# Side-chain changes in a nanobody against a Bacillus Activator of Hsp90 ATPase 1 family protein

The target was a Bacillus protein of the Activator of Hsp90 ATPase 1 family, or possibly one domain of it. Its site comprised helices, strands and loops bearing both nonpolar and charged side chains.

Target sequence: MIAEIRKLTDGYIVKFERQFPYTAEEVWSVLTENSSFINIDILECQLNSVLEFTWDKDRVRFEIHNEENGTLLLLKEYIHELTDHTPRDVAGWHICLNLFSFVLEGEEKEFSKDEWQQWFEIYKDKIHEVRG

Starting nanobody (VHH): QVQLQESGGGLVQAGGSLRLSCAASGYIRRYLAMGWYRQAPGKEREFVAAIFFIGFKLYADSVKGRFTISRDNAKNTVYLQMNSLKPEDTAVYYCAAWSSIDSDDDYWGQGTQVTVSS

Here is the predicted structure of the unmutated complex.
């Protein structure tokens, strides 16, 4: 559930994995029909399979893989340079991925300042470990 | 630079409705949620509603069933439809765009006054 973060030759990759009991079409609907795409360019779009777009100076790639009892969703963020905002951005993606089920099921969730702060601190520490 | 501009505030009688708008202009870097906070005189700023990148909507308990958040991506605008207004809803309403709901490093508007008379 927690992201894998690795240093690359020219930046960093943050990789999330989520297994869902939903179809590829249902996951795709959350990504494409419910999402905001203000100030981004679509770099690749393969129906029910791949969505990649710009994210400021970085890029985000979603990959949807069919599995026996649902789907595997991969989120890959390719980061050019780590900044003070990076842990907040990564924690934000973590929370958004946790909310996929709530969107699809139409479920309610209570606001939790503690949950958001917890993931921010976790990713701040992970980013610090990778820096260098 | 990003600018968030609120509009639609004003004076309304209890039981009435208002629709707030928050138009974003400029380059919004890395936001995963947009939404509304409010601050009444002598009180701390409190969360009202948010809409996430993936369309999930979140409401404070005090406004559930009365307020609806929505967005129009083509206009870079987020809306707050406020129905069945109560005097307790009187506050300055602030639009925000942020990577986390409780972050000081996010983008904030100037605020719009909502006054609900009894």
């Amino acid at each position: 559930m927690i992201a894998e973060i690795r240093k690359l030759t020219d930046g960093y990759i943050v990789k999330f994995e989520r297994q869902f009991p939903y179809t590829a079409e249902e996951v795709w609907s959350v990504l494409t029909e419910n999402s905001s795409f203000i100030n981004i360019d679509i770099l690749e779009c393969q129906l029910n399979s791949v969505l990649e777009f710009t994210w400021d100076k970085d890029r985000v790639r979603f990959e949807i893989h069919n599995e026996e009892n649902g789907t595997l969703l991969l989120l890959k963020e390719y980061i050019h340079e780590l900044t003070d905002h990076t842990p907040r951005d990564v924690a934000g993606w973590h929370i958004c991925l946790n909310l996929f089920s709530f969107v699809l099921e139409g479920e309610e969730k209570e606001f939790s300042k503690d949950e958001w702060q917890q993931w921010f601190e976790i990713y701040k520490d992970k980013i610090h470990e990778v820096r260098g | 630079q990003v600018q968030l501009q609120e509009s639609g505030g004003g004076l309304v009688q209890a039981g009435g409705s208002l629709r707030l708008s928050c138009a974003a202009s400029g380059y919004i870097r890395r936001y995963l949620a947009m939404g509304w906070y409010r601050q009444a005189p002598g009180k701390e700023r409190e969360f009202v509603a948010a809409i996430f990148f993936i369309g999930f909507k979140l409401y404070a308990d005090s406004v559930k069933g009365r307020f609806t958040i929505s967005r129009d991506n083509a206009k870079n605008t987020v809306y707050l439809q406020m129905n069945s207004l109560k005097p307790e809803d009187t506050a300055v309403y602030y639009c925000a765009a942020w990577s986390s709901i409780d972050s000081d490093d996010d983008y904030w508007g100037q605020g719009t006054q909502v006054t609900v008379s009894s």

All structures and outcomes were computed by prediction, not measured in an assay. Numbering is sequential along each chain rather than by an antibody scheme. Each round modified the running best, and changes were dropped unless described as carried forward.

## Y31S

Binder Tyr31, in CDR1, hydrogen-bonded to target Ser36 and packed against Ile38. With Y31S, the complex was predicted to be about as stable as before. Serine only grazed target Trp55, so the tyrosine's contacts appeared dispensable.

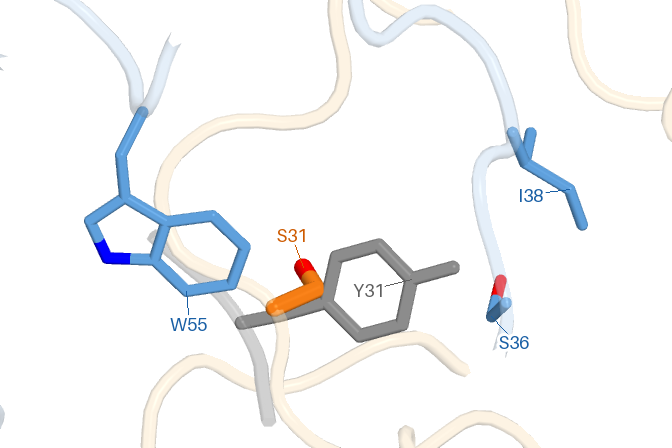
Y31S with target Ser36, Ile38 and Trp55, showing the old side chain in gray, the new in orange and target residues in blue. Here and below, any dashes link polar atoms that lie close in one sampled model; the discussion ignores those that don't recur across predictions.

## S99A

Binder Ser99, in CDR3, lay at the edge of contact with target Arg88, Asp89, Gly92 and Trp116. The computed verdict on S99A was destabilizing. Alanine brushed only Trp116, and the binder shifted, losing contacts with target Ser35, Asn39 and Trp55 while gaining others. The hydroxyl may have suited these partly charged surroundings.

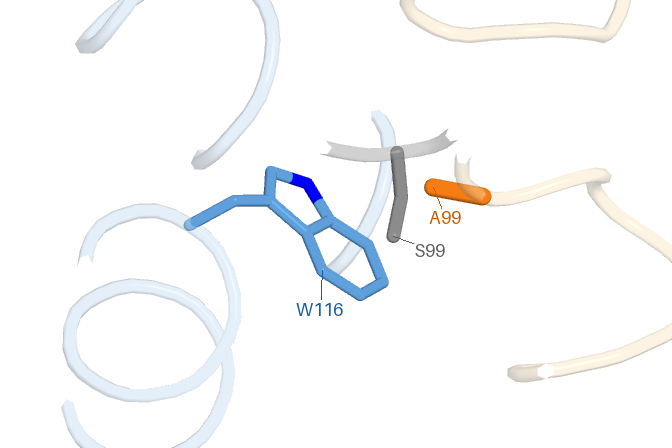
S99A beside target Trp116, with the old binder laid onto the new pose.

## Y31W+F53L

Binder Tyr31 met target Ser36 and Ile38. Binder Phe53, in CDR2, contacted target Ser35, Ser36, Phe53 and Trp93, with a backbone hydrogen bond to Ser36. When Y31W+F53L was introduced, the modelled complex was weaker. No reliable pose emerged; either the bulkier tryptophan or the loss of aromatic packing could have been responsible.

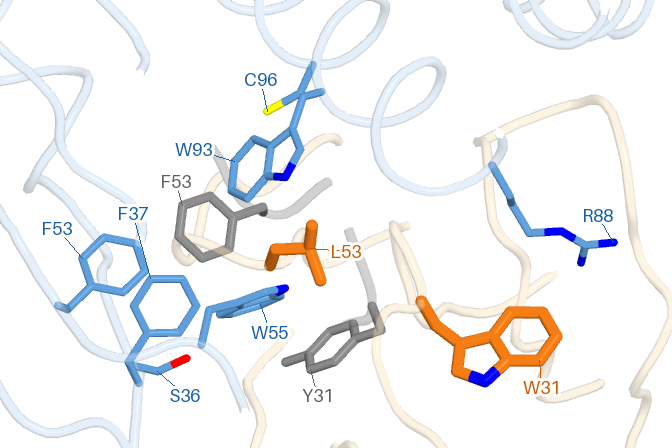
Y31W+F53L with target Ser36, Phe53, Trp55 and Trp93.

## F56M

Binder Phe56, in CDR2, rested on target Leu99, Phe102, Val103 and Lys109. Taken alone, the F56M variant was expected to bind about as tightly as the running best. Methionine retained only Leu99, suggesting that a flexible nonpolar chain sufficed despite its narrower contact.

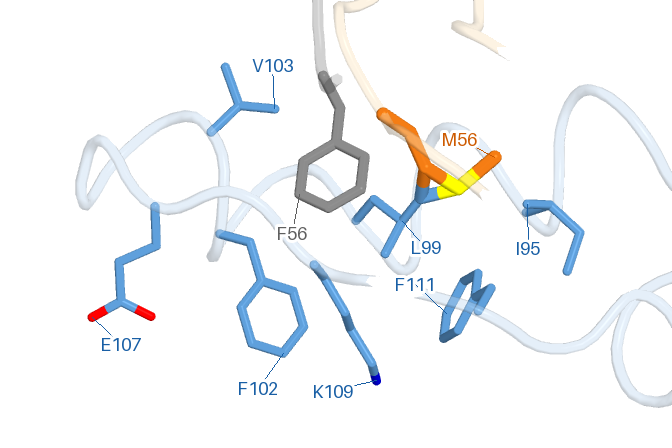
F56M with target Leu99, Phe102, Val103 and Lys109.

## A33S+D102G

Binder Ala33, in CDR1, had no consistent target contact, while Asp102, in CDR3, lay against target Lys113. Predicted binding after A33S+D102G was far weaker. The binder could not be placed with confidence. Serine might have disturbed its fold, or glycine loosened CDR3, but the effects were not separable.

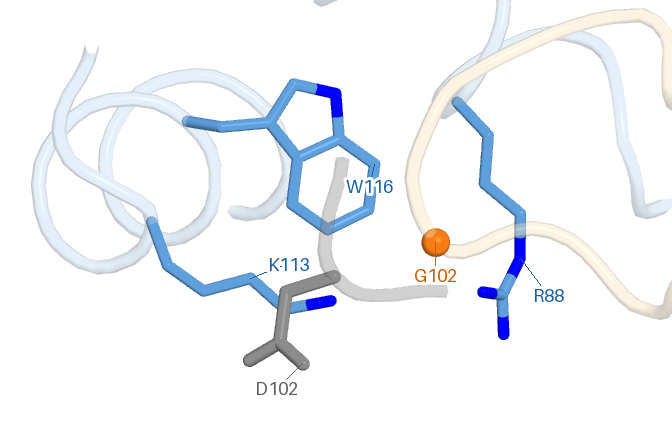
D102G with target Arg88, Lys113 and Trp116.

## I54N

Binder Ile54, in CDR2, sat among target Cys96, Leu99, Phe100 and Val103. With I54N, the complex was predicted to be less stable. No dependable pose was found, probably because an amide would give up its hydrogen bonds to water on entering this nonpolar pocket.

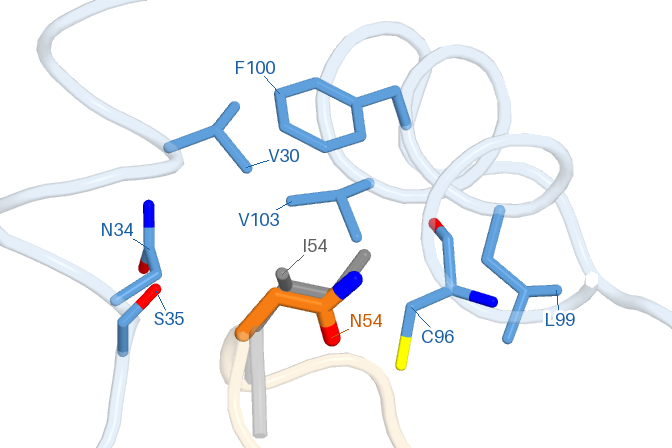
I54N laid onto the earlier pose, with target Cys96, Leu99, Phe100 and Val103.

## S99Y

Binder Ser99 made only marginal contact around target Arg88 and Trp116. S99Y was computed to destabilize binding. Tyrosine packed against both residues, but binder Arg30 lost its contact with target Trp55 and its salt bridge to Asp58. Accommodating the ring may have cost more than it returned.

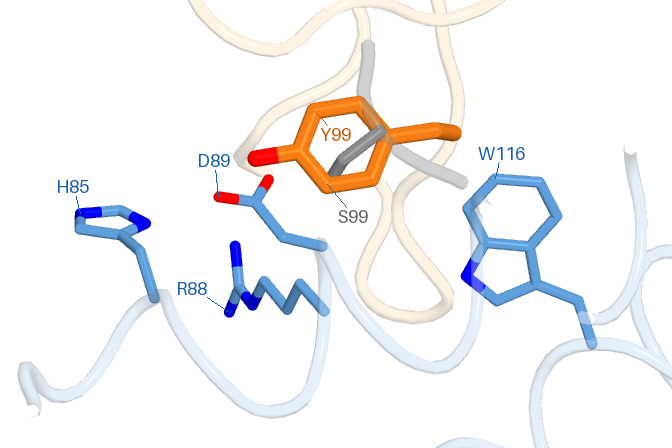
S99Y with target His85, Arg88, Asp89 and Trp116.

## R29L+I54V

Binder Arg29, in CDR1, formed a salt bridge with target Asp56, and binder Ile54 occupied the nonpolar pocket. Introducing R29L+I54V weakened the modelled complex. Leucine scarcely reached Asp56, and valine kept only target Cys96. An underfilled pocket was a plausible cause, although neither change was tested alone.

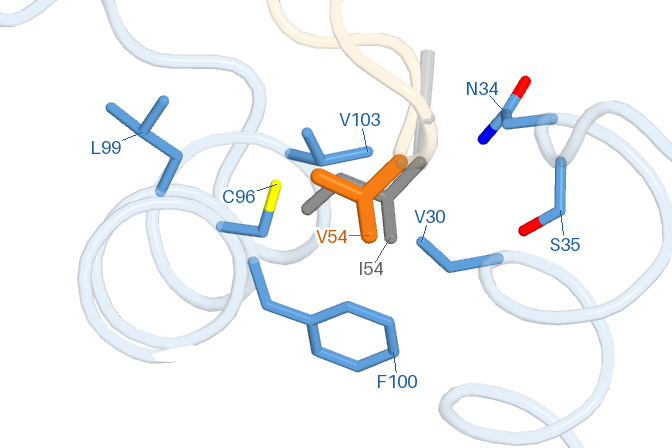
I54V with target Cys96, Leu99, Phe100 and Val103.

## S99V

Binder Ser99 lightly brushed target Arg88, Asp89, Gly92 and Trp116. The S99V variant was expected to bind less tightly than the running best. Its placement was uncertain; a branched, nonpolar side chain may have fitted poorly beside the charged residues.

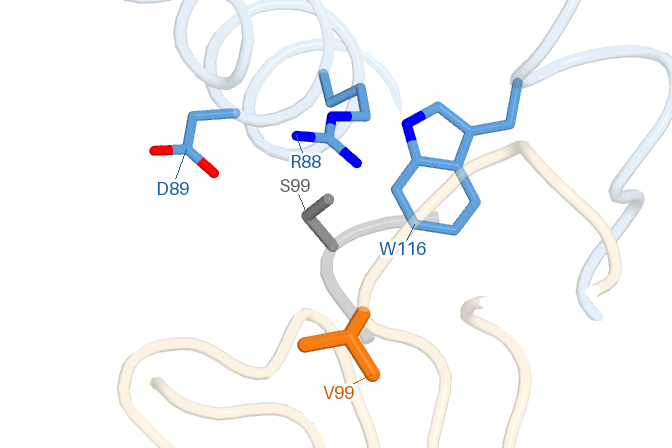
S99V with target Arg88, Asp89 and Trp116.

## S99R

Binder Ser99 bordered the oppositely charged target residues Arg88 and Asp89. Predicted binding after S99R was much weaker, and no trustworthy pose resulted. Bulk and repulsion from Arg88 may both have contributed. Together, the substitutions here suggested a need for a side chain both small and polar.

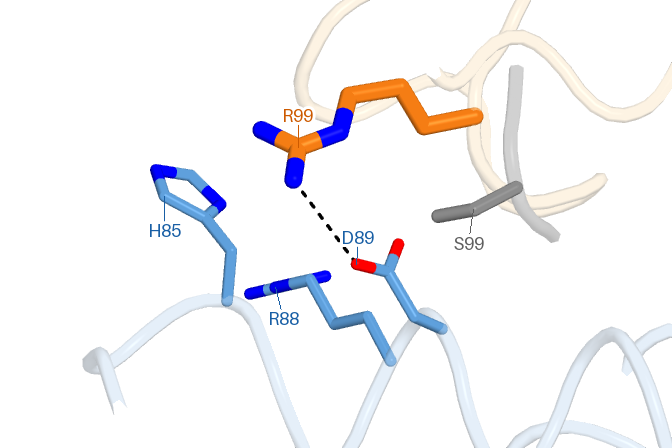
S99R with target His85, Arg88 and Asp89.

## S100F

Binder Ser100, in CDR3, touched and hydrogen-bonded to target Trp116. With S100F, the complex was predicted to be more stable. Phenylalanine packed against Trp116 and reached target Phe120, so aromatic contact apparently outweighed the lost hydrogen bond. The change was carried forward.

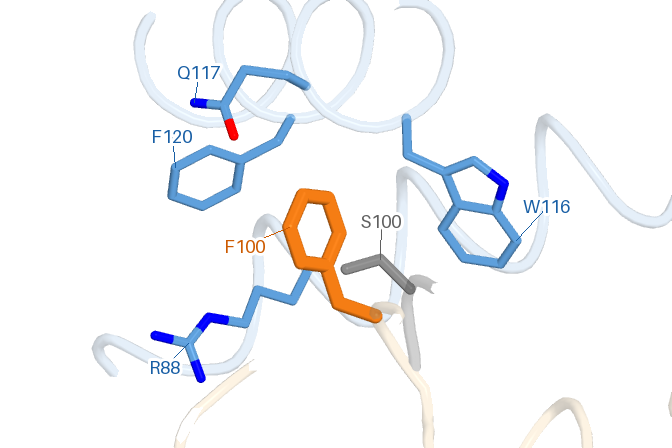
S100F with target Trp116 and Phe120.

## I54Y

In the running best, binder Ile54 contacted target Val30, Leu99, Phe100 and Val103. The computed verdict on I54Y was strongly destabilizing. Tyrosine packed only against target Cys96. The pocket seemed to need isoleucine's size as well as its nonpolar character.

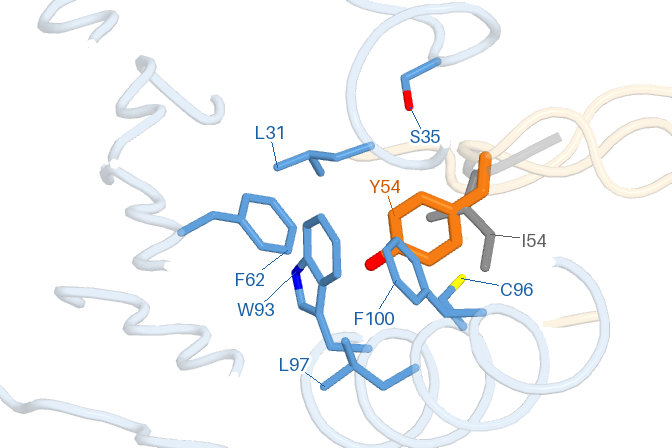
I54Y with target Trp93, Cys96, Leu97 and Phe100.

## R30V+F56L

Binder Arg30, in CDR1, lay against target Trp55 and formed salt bridges with Asp56, Asp58, Glu77 and Asp89. Binder Phe56 covered target Leu99, Phe102, Val103 and Lys109. When R30V+F56L was introduced, the modelled complex was weaker. Valine kept only Trp55, while leucine kept Leu99 and Val103. Since methionine had been tolerated at 56, the lost salt bridges were the likelier cause, though this was not isolated.

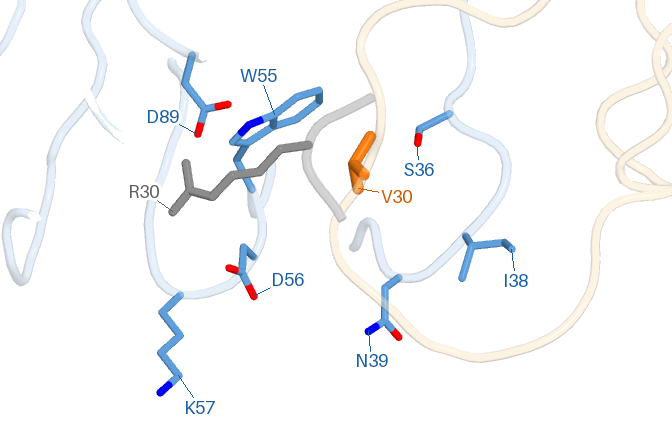
R30V with target Trp55, Asp56 and Asp89.

## R29S+D102Y

Binder Arg29 and Asp102 formed salt bridges with target Asp56 and Lys113, respectively. The R29S+D102Y variant was expected to bind more tightly than the running best. Serine still touched Asp56, and tyrosine packed against target Phe111 and Lys113. The ring's added surface may have outweighed both lost charge pairs, but credit could not be divided. Both changes were carried forward.

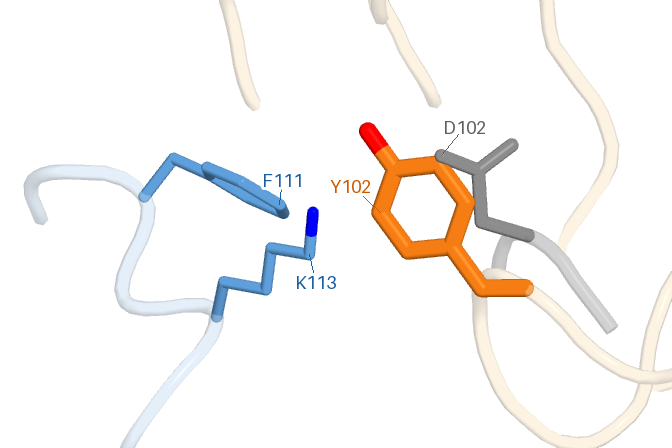
D102Y with target Phe111 and Lys113.

## I101D+S103E

In CDR3, binder Ile101 rested on target Trp116, and binder Ser103 hydrogen-bonded to target Arg88. Predicted binding after I101D+S103E was far weaker. Aspartate only skimmed target His85 and Arg88, glutamate skimmed Arg88 and Lys113, and the binder shifted, losing several CDR1 contacts. The acids apparently traded packing and a hydrogen bond for no firm salt bridge.

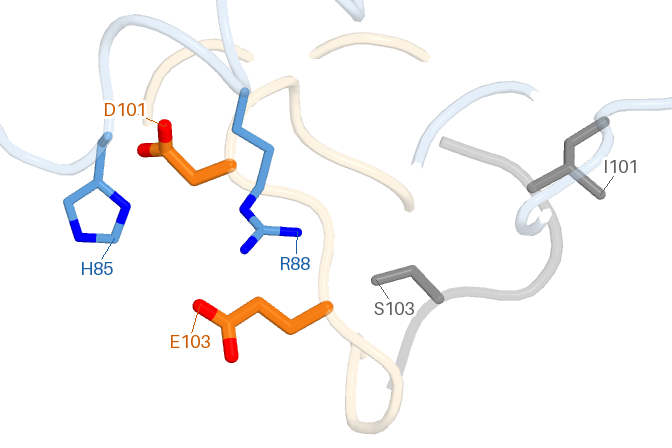
I101D+S103E with target His85 and Arg88, the old binder laid onto the new pose.

## F52Y

Binder Phe52, in CDR2, packed against target Leu99 and Trp116. With F52Y, the complex was predicted to be more stable. Tyrosine kept only Leu99, with no evident hydrogen bond to the target, so its own contacts did not explain the gain. Elsewhere, binder Ser29, Phe53 and Phe56 reached target Ile40, Cys96 and Phe111, respectively, while some CDR1 contacts disappeared. The change was carried forward.

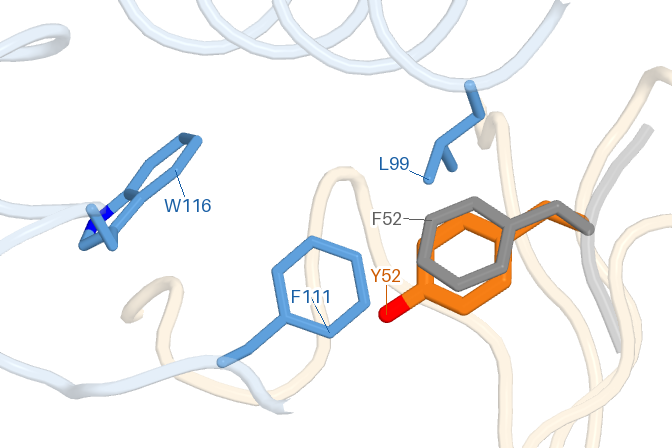
F52Y with target Leu99, Phe111 and Trp116.

## F53I+L58E

Binder Phe53 now contacted target Ser35, Ser36, Phe53, Trp55, Trp93 and Cys96, and binder Leu58, in CDR2, lay on target Phe111. F53I+L58E was computed to destabilize binding. Isoleucine retained only the tryptophans and lost the backbone hydrogen bond to Ser36, while glutamate just grazed target Lys109 and Phe111. Either loss of packing could have accounted for the result.

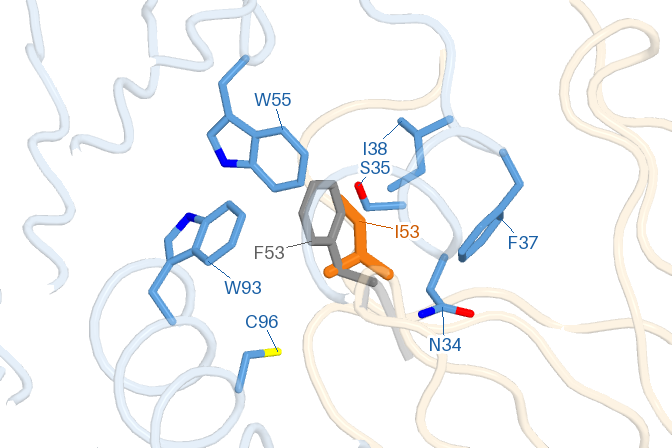
F53I with target Ser35, Trp55, Trp93 and Cys96.

## L32Y

Binder Leu32, in CDR1, fitted against target Trp55, Gly92 and Trp93. Introducing L32Y greatly weakened the modelled complex. No convincing pose remained, probably because the space between the tryptophans could not take a tyrosine.

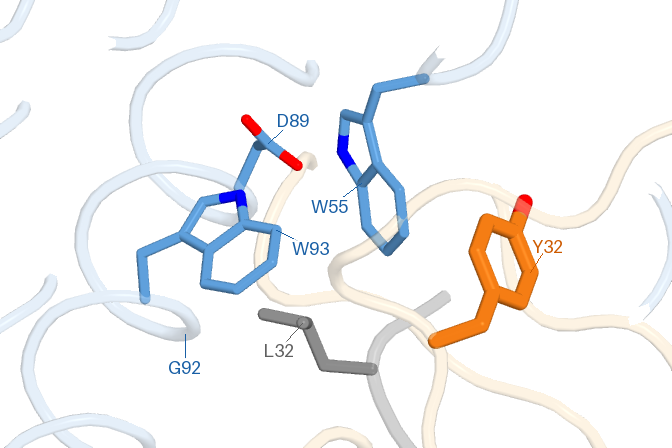
L32Y laid onto the earlier pose, with target Trp55, Asp89, Gly92 and Trp93.

## The final design

The best design overall carried R29S+F52Y+S100F+D102Y. It was predicted to bind far better than the starting nanobody, with moderate confidence in the modelled interface.

Final sequence: QVQLQESGGGLVQAGGSLRLSCAASGYISRYLAMGWYRQAPGKEREFVAAIYFIGFKLYADSVKGRFTISRDNAKNTVYLQMNSLKPEDTAVYYCAAWSFIYSDDDYWGQGTQVTVSS

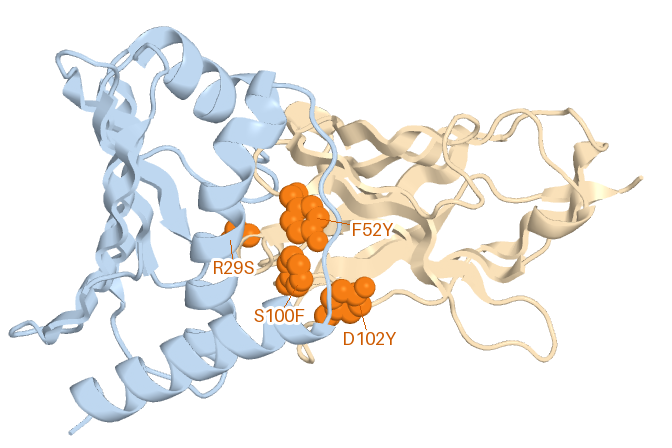
The final complex, with the target pale blue, the binder pale orange and side chains differing from the start as orange spheres.

## What the target wanted from a binder

The predictions favored a closely fitted nonpolar core: binder Leu32 against target Trp55 and Trp93, Ile54 in the pocket around target Leu99 and Phe100, and probably Phe53 between them. They also favored binder aromatics near target Phe111 and Trp116: Phe100, Tyr52 and, on the evidence of a paired change, Tyr102. Binder position 99 did best as serine. Paired changes further supported keeping binder Arg30 by target Asp56 and nonpolar residues at binder positions 58 and 101. Binder position 31 tolerated serine, and 56 tolerated methionine.

The predictions argued against tyrosine at binder positions 32 and 54, a polar residue at 54, replacing Ser99, and adding acids together at 101 and 103, even with positive target residues nearby.